Nanobody variants against a bacterial DUF892 family protein

The surface that the binder covers on this bacterial DUF892 family protein is built from helices and their connecting loops, and it mixes hydrophobic side chains with polar and charged ones. The binder is a nanobody (VHH) of 116 residues. Nothing here is measured: every structure and every effect on binding comes from a model.

Target sequence: MELQDHLHATLKGMMEAINTGATESLVAQIKKIDEIGEALGTEAPPMLRHYLEKRSYAKALDFLEGRDETAAPNC

Starting design: QLQLVESGGGLVQAGGSMRLSCAASGSISGYLMGWHRQAPGKQRELVAAIFYDVTSYDDSVKGRFTISRDNTKNTVYLQMNSLKVEDTAVYYCAREARTSTGPDYWGQGTQVTVSS

Here is the predicted structure of the unmutated complex.
């Protein structure tokens, strides 16, 4: 499974945990997101890296699902 | 030794609006922050929660209440619109524990009273 696919799945899990009030896994999910982000490094799309660095998880998910209209390939 | 201090409560007529603030004495970044309320004779209930840029709301307030945060001020807000008498309660700001379920810090609460 590609690192971006793992990131996508982890972010979806976090959103569901918050929506259902199942909050005990959020710390583990943040650690996993940080680990994946570090593994992606500078190979990640610049806007995705920016969102992960700012902890903008809803925006990162929108980006991965193709809904972020502000994403620019040639930033 | 995190301290949470709520403000902005008071008396308001039904249909009105009110904004609550929760000032934290330390960083709240990386924590799930929530607004809870306790009406007379009822259990304390979660009303809204925010985790980074993700928000969640109880069905009874969805569309009327908005939770937000300002990390540079370590402050969480609750904008309450279209208030109903049923919203009358003491409102508490809370921070979830990173290693367990449930809040590990609570504010002292601020009274919101909605009159008809």
């Amino acid at each position: 499974m590609e690192l971006q696919d793992h990131l996508h799945a982890t972010l979806k899990g976090m959103m569901e945990a918050i929506n259902t009030g199942a909050t005990e896994s959020l710390v583990a999910q943040i650690k996993k997101i940080d680990e994946i982000g570090e593994a992606l490094g500078t190979e990640a799309p610049p806007m995705l890296r920016h969102y992960l660095e700012k902890r903008s998880y809803a925006k990162a998910l929108d980006f991965l699902e193709g809904r972020d209209e502000t994403a620019a390939p040639n930033c | 030794q995190l301290q949470l201090v709520e403000s902005g409560g008071g008396l308001v007529q039904a249909g009105g609006s009110m904004r609550l603030s929760c000032a934290a004495s330390g960083s709240i970044s990386g924590y799930l922050m929530g607004w809870h309320r306790q009406a007379p004779g009822k259990q304390r209930e979660l009303v809204a929660a925010i985790f980074y840029d993700v928000t969640s709301y109880d069905d009874s307030v969805k569309g009327r209440f908005t939770i937000s945060r300002d990390n540079t001020k370590n402050t969480v807000y609750l904008q309450m619109n279209s208030l109903k008498v049923e919203d009358t309660a003491v409102y508490y700001c809370a921070r979830e524990a990173r290693t367990s379920t449930g809040p590990d810090y609570w504010g002292q609460g601020t009274q919101v009273t909605v009159s008809s």

Residues are numbered sequentially along each chain, not by an antibody scheme. Every mutation is in the binder, and each design is built on and compared with the current lead, which at first is the starting design.

Is L32N+Y52R deleterious to binding of the target? Yes, it is predicted to be. A leucine in CDR1 becomes polar, and a tyrosine in CDR2 becomes positively charged. Neither this design nor the start can be placed reliably on the target, so contacts cannot explain the loss.

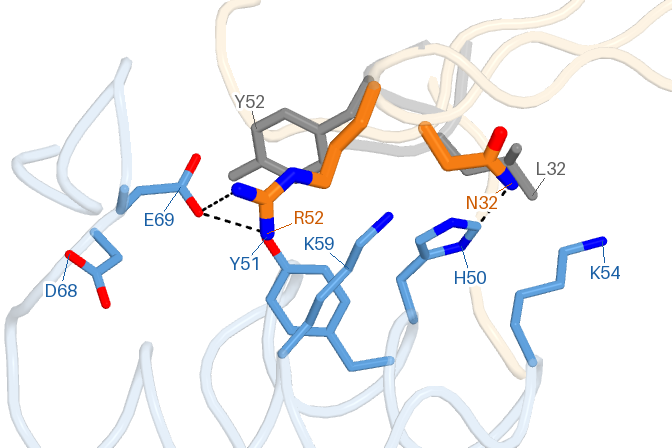
L32N+Y52R, with the old binder laid onto the new pose, old side chains in gray, new ones in orange, and target H50, Y51, K54, K59, D68 and E69 in blue. These views use one predicted model apiece and draw its polar contacts as dashes; only those that persist from model to model count as bonds in the text.

Does the Y52P variant lose affinity for the target? Yes, predicted affinity falls. Proline removes the aromatic ring and restricts the CDR2 backbone. Either might matter, but the binding position remains uncertain.

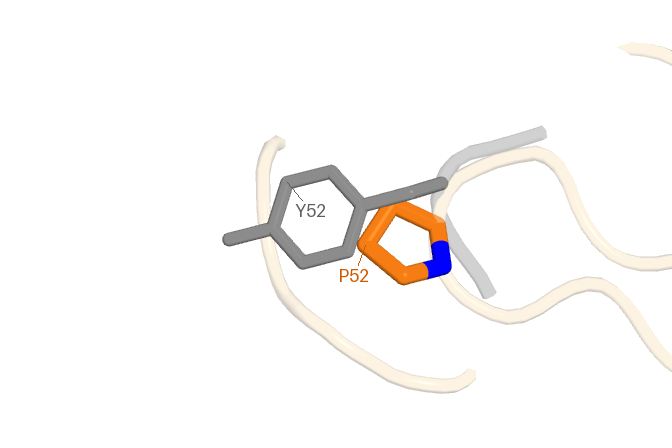
Y52P, with the old binder laid onto the new pose and no target residue near enough to draw.

Is G30F+Y52R likely to improve, impair or maintain binding? It is predicted to impair binding. CDR1 trades a flexible glycine for a bulky ring while CDR2 takes an arginine. With no dependable structure, and neither mutation tried alone, the cause stays open.

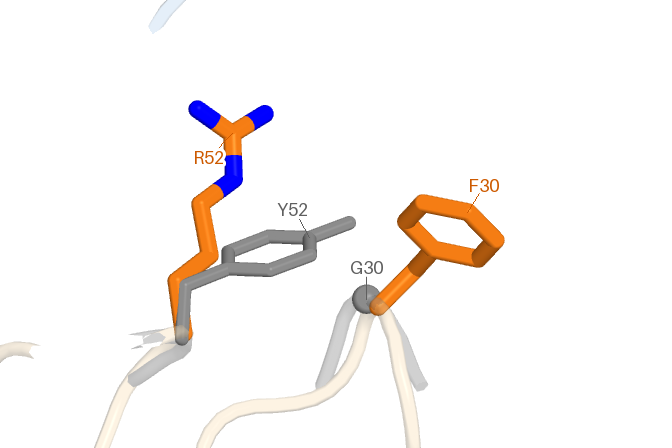
G30F+Y52R, with the old binder overlaid on the new pose and no target residue within drawing range.

In the model, does L32I+F51W tighten or loosen the complex? It loosens the modelled complex. Both side chains stay hydrophobic, with a shifted branch in CDR1 and a larger ring in CDR2, but the binder still finds no convincing placement.

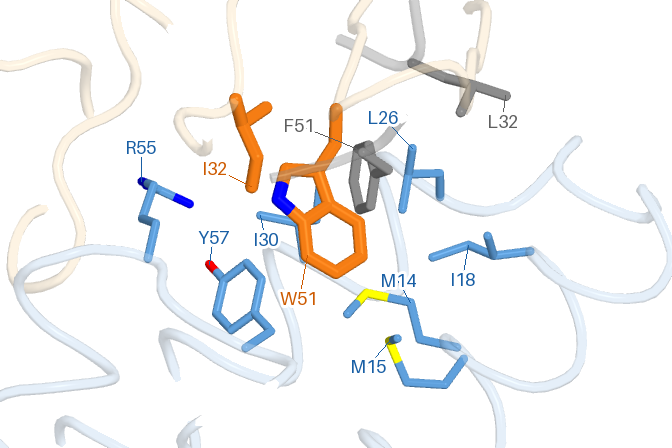
L32I+F51W, with target M14, M15, I18, L26, I30, R55 and Y57.

Is D53L deleterious to binding? Yes, the computed effect is harmful. Leucine removes a negative charge and a hydrogen-bond acceptor from CDR2, though the complex is too uncertain to show whether these matter here.

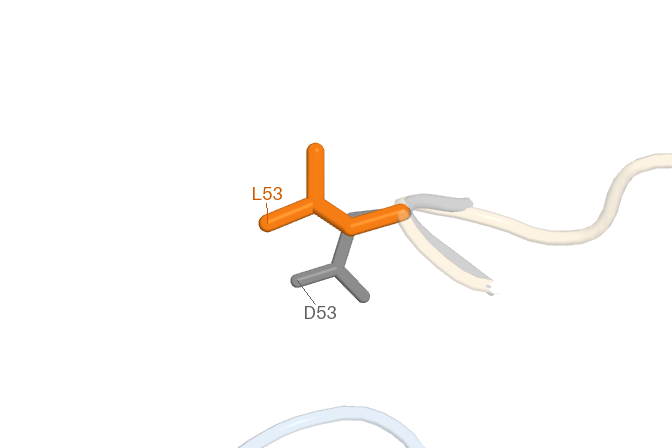
D53L, with the old binder laid onto the new pose and no target residue close enough to show.

Does the D53V+T101K variant lose affinity? Yes, it is expected to. CDR2 exchanges its aspartate for a hydrophobic valine, and CDR3 gains a lysine. Again there are no trustworthy contacts to interpret, and the starting design remains the current lead.

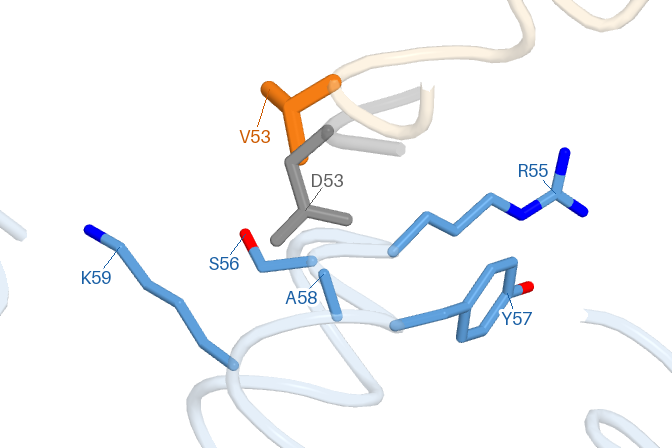
D53V, with target R55, S56, Y57, A58 and K59.

Should V54M improve, impair or maintain binding? It is predicted to improve binding greatly. The binder now takes a well-defined position, with M54 of CDR2 lying against target M14, M15, I18, Y57 and A58, all in helices. Methionine is longer and more flexible than valine, which probably lets it reach across this hydrophobic patch. This design becomes the current lead.

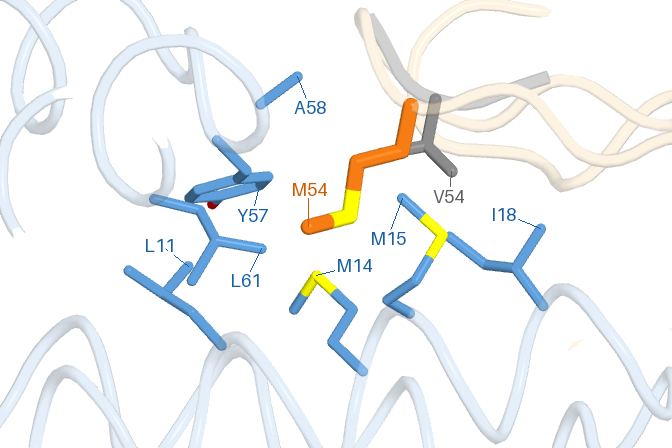
V54M, with target L11, M14, M15, I18, Y57, A58 and L61.

Does S56R+T101R tighten or loosen the modelled complex? It tightens it, according to the prediction. In CDR2, binder S56 touches target I18 and N19 and hydrogen-bonds to N19; R56 still touches both and bonds to the backbone of each. In CDR3, T101 only grazes target E24, whereas R101 forms a salt bridge with it and rests on target A22.

Elsewhere, binder Y52, M54 and R98 gain contact with target I30, L11 and V27 respectively, while binder L32 leaves target L26. The reach of arginine plausibly helps, but the gain cannot be assigned to either mutation. Both are carried forward in the current lead.

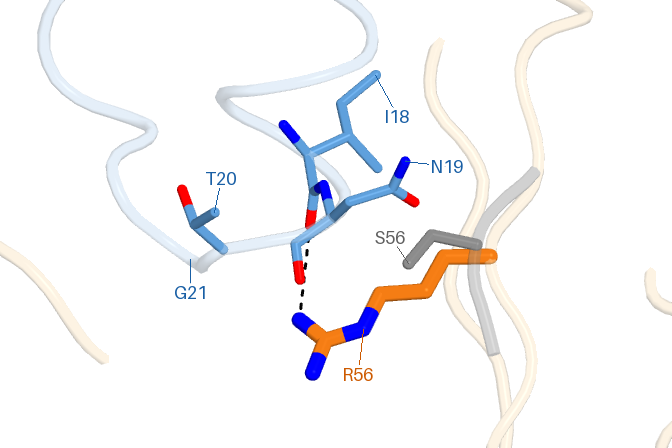
S56R, with target I18, N19, T20 and G21.

Is R56K deleterious to binding? No, it is predicted to be about neutral. Lysine still lies against target I18 and N19 and bonds to the N19 backbone, although the bond to I18 goes. Either long, positive side chain seems to serve. The current lead keeps R56.

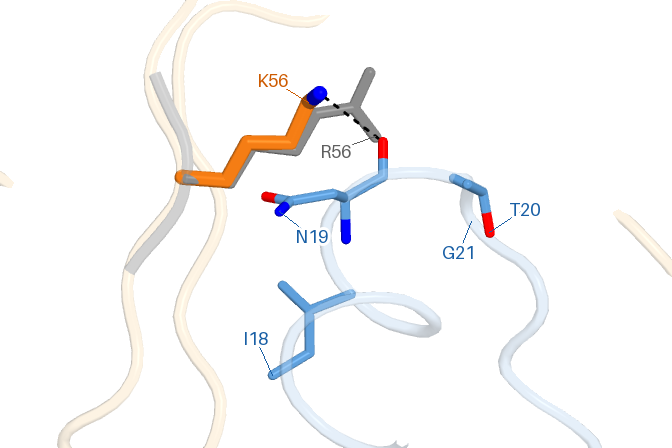
R56K, with target I18, N19, T20 and G21.

Does the F51I+Y52L variant lose affinity? Yes, the predicted loss is large. In the current lead, F51 sits against target M14, I18, L26 and I30, and Y52 against target I30, R55 and Y57. With both rings replaced, the binder no longer has a reliable placement. Smaller aliphatic side chains may cover this surface poorly, though their separate effects are unknown.

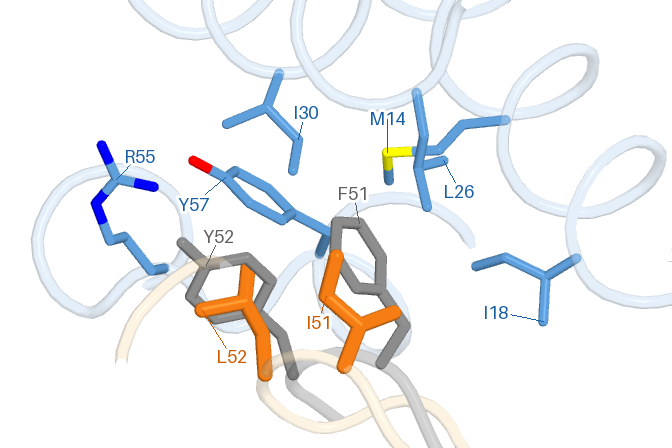
F51I+Y52L, with target M14, I18, L26, I30, R55 and Y57.

Is Y52F likely to improve, impair or maintain binding? It is expected to maintain binding. Phenylalanine meets target I30, R55 and Y57 just as tyrosine does, which suggests that the hydroxyl adds little. The current lead retains Y52.

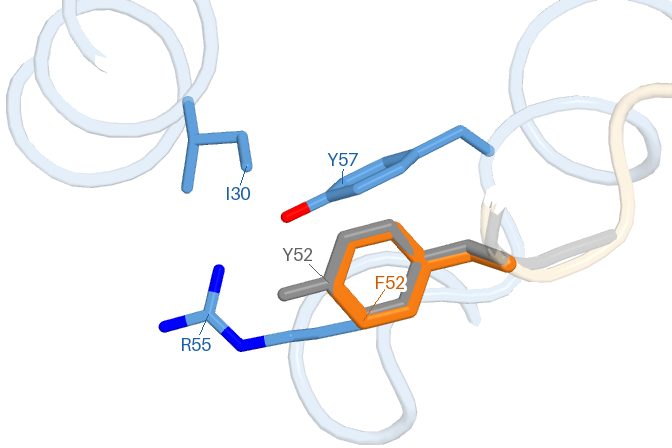
Y52F, with target I30, R55 and Y57.

Does M54V tighten or loosen the complex? Neither; predicted binding is about the same. Valine keeps target M15, I18 and A58 but gives up L11, M14 and Y57, and binder Y52 loses target I30. This reverses a mutation that mattered greatly in the starting design. Perhaps, with R56 and R101 supporting the interface, the shorter side chain is enough. M54 stays in the current lead.

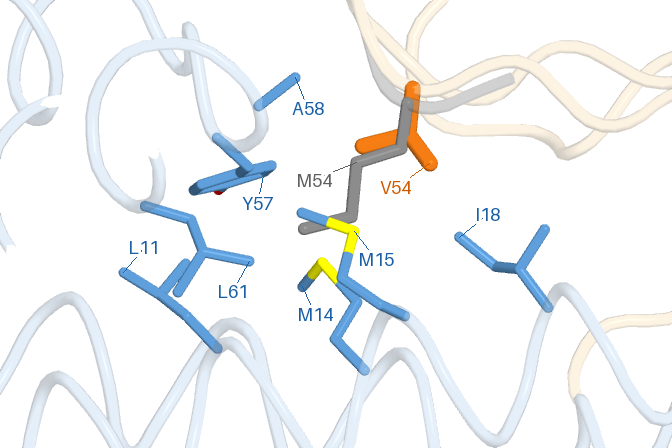
M54V, with target L11, M14, M15, I18, Y57, A58 and L61.

Is Y52F+P103D deleterious to binding? Yes, severely so in the prediction. F52 preserves the contacts with target I30, R55 and Y57, and binder position 103 in CDR3 has no consistent target contact before or after. Binder M54 loses target L11, but that hardly explains so large a drop. Since Y52F alone is neutral, P103D is the likely cause, possibly because proline holds CDR3 in shape. Neither mutation is kept.

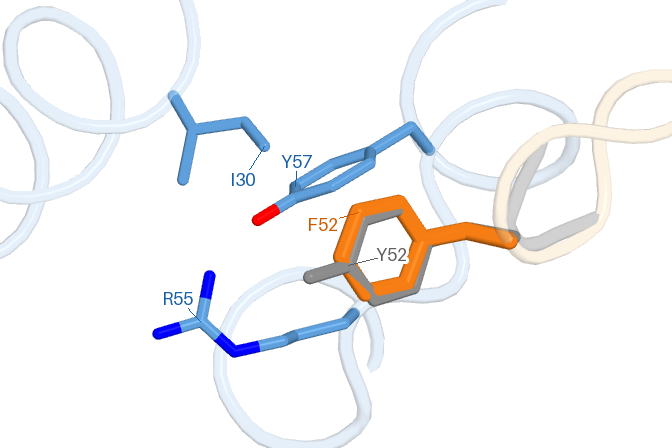
Y52F, with target I30, R55 and Y57.

Does the Y52E+M54F variant lose affinity? Yes, computed affinity drops sharply. E52 keeps target R55 and Y57 and makes a salt bridge with R55, but loses I30. F54 covers much the same patch as methionine, exchanging target L11 for L61. A charge beside a hydrophobic surface may be costly, or the rigid ring may fit badly. In either case, the new salt bridge does not compensate, and the current lead stands.

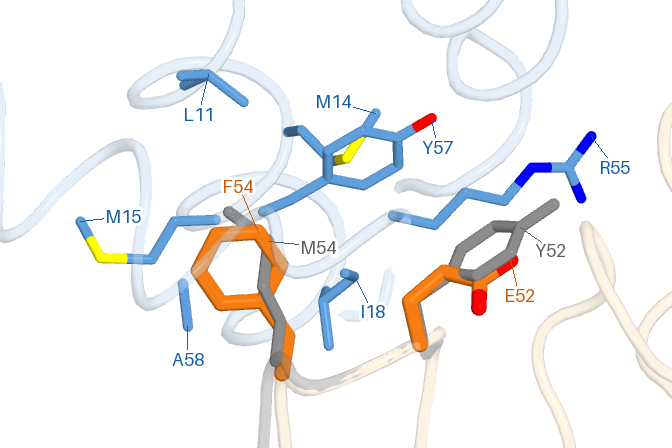
Y52E+M54F, with target L11, M14, M15, I18, R55, Y57 and A58.

Should Y52Q+R98H improve, impair or maintain binding? It is predicted to maintain binding. Q52 keeps target R55 and Y57 but not I30, and H98 in CDR3 rests on target V27 as arginine does. Binder F51 gains target Y57, while binder S100 touches target A22 and bonds through its backbone to target T23. These gains may offset the lost ring, which appears dispensable in this combination. The current lead is unchanged.

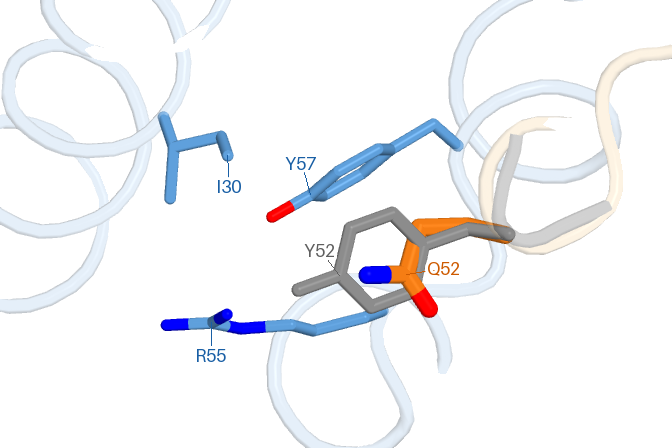
Y52Q, with target I30, R55 and Y57.

In the model, does D53Y tighten or loosen the complex? It loosens the modelled complex greatly. Binder D53 nestles against target S56, Y57 and A58 and hydrogen-bonds to the backbone of target Y57, A58 and K59. A helix begins here, and a small, negative side chain is well suited to capping its exposed amide groups. Tyrosine probably cannot do this, and the binder loses its defined position. The poorer results with D53L and D53V+T101K fit this reading. D53 stays.

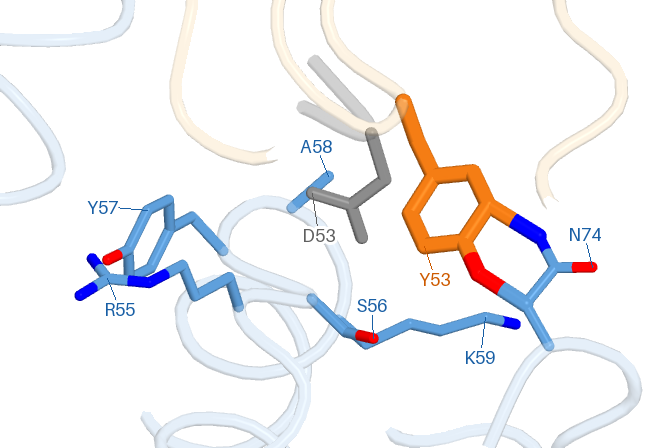
D53Y, with target R55, S56, Y57, A58, K59 and N74.

Is E96D+S100G deleterious to binding? No, it is predicted to be advantageous. In CDR3, E96 only brushes target T23, whereas the shorter D96 sits against it and forms a hydrogen bond. Binder S100 has no consistent contact, but G100 bonds to T23 through its backbone. Binder L32 meanwhile loses its contact with T23. A shorter acid and a more flexible backbone may let the loop settle closer, though neither mutation is tested alone. Both enter the current lead.

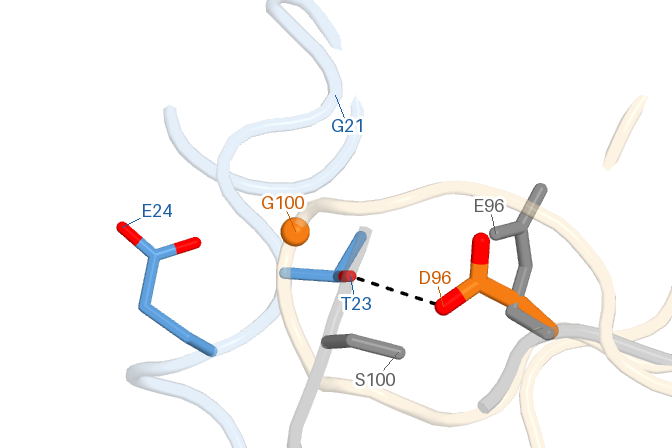
E96D+S100G, with the old binder laid onto the new pose, beside target G21, T23 and E24.

The best design overall is V54M+S56R+E96D+S100G+T101R. It is predicted to bind far better than the start, and its interface is modelled with confidence.

Final design: QLQLVESGGGLVQAGGSMRLSCAASGSISGYLMGWHRQAPGKQRELVAAIFYDMTRYDDSVKGRFTISRDNTKNTVYLQMNSLKVEDTAVYYCARDARTGRGPDYWGQGTQVTVSS

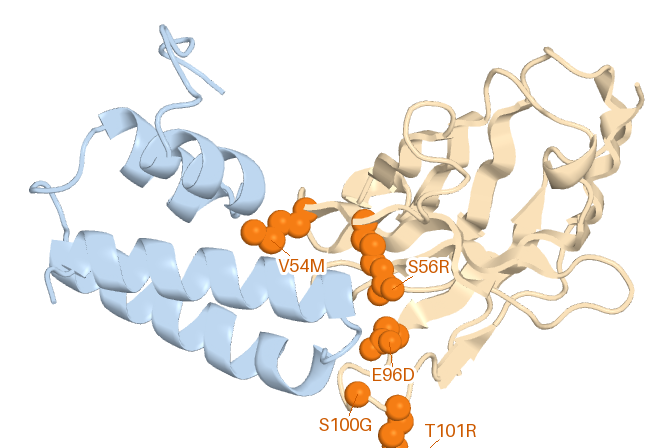
The whole final complex, with the target in pale blue, the binder in pale orange and side chains that differ from the start as orange spheres.

The predictions favor a binder whose CDR2 carries most of the interface. Binder F51 and a hydrophobic residue at 54 cover the patch around target M14, M15 and I18. Methionine is the safer choice at 54, although valine suffices once R56 and R101 are present. Binder position 53 favors aspartate, which meets the backbone of target Y57 to K59. Binder position 52 accepts tyrosine or phenylalanine, and glutamine alongside R98H, while position 56 takes arginine or lysine to reach the target backbone around I18 and N19.

Around this core, binder L32 touches target I18 and binder R98 rests on target V27. In CDR3, the predictions favor D96 and G100 together, both hydrogen-bonded to target T23. Binder R101 arrives in a favorable pair, but its salt bridge is not among the final contacts. The models advise against replacing D53, making positions 51 and 52 both aliphatic, or combining glutamate at 52 with phenylalanine at 54. Exchanging P103 for aspartate also looks best avoided, even though that position makes no steady contact with the target.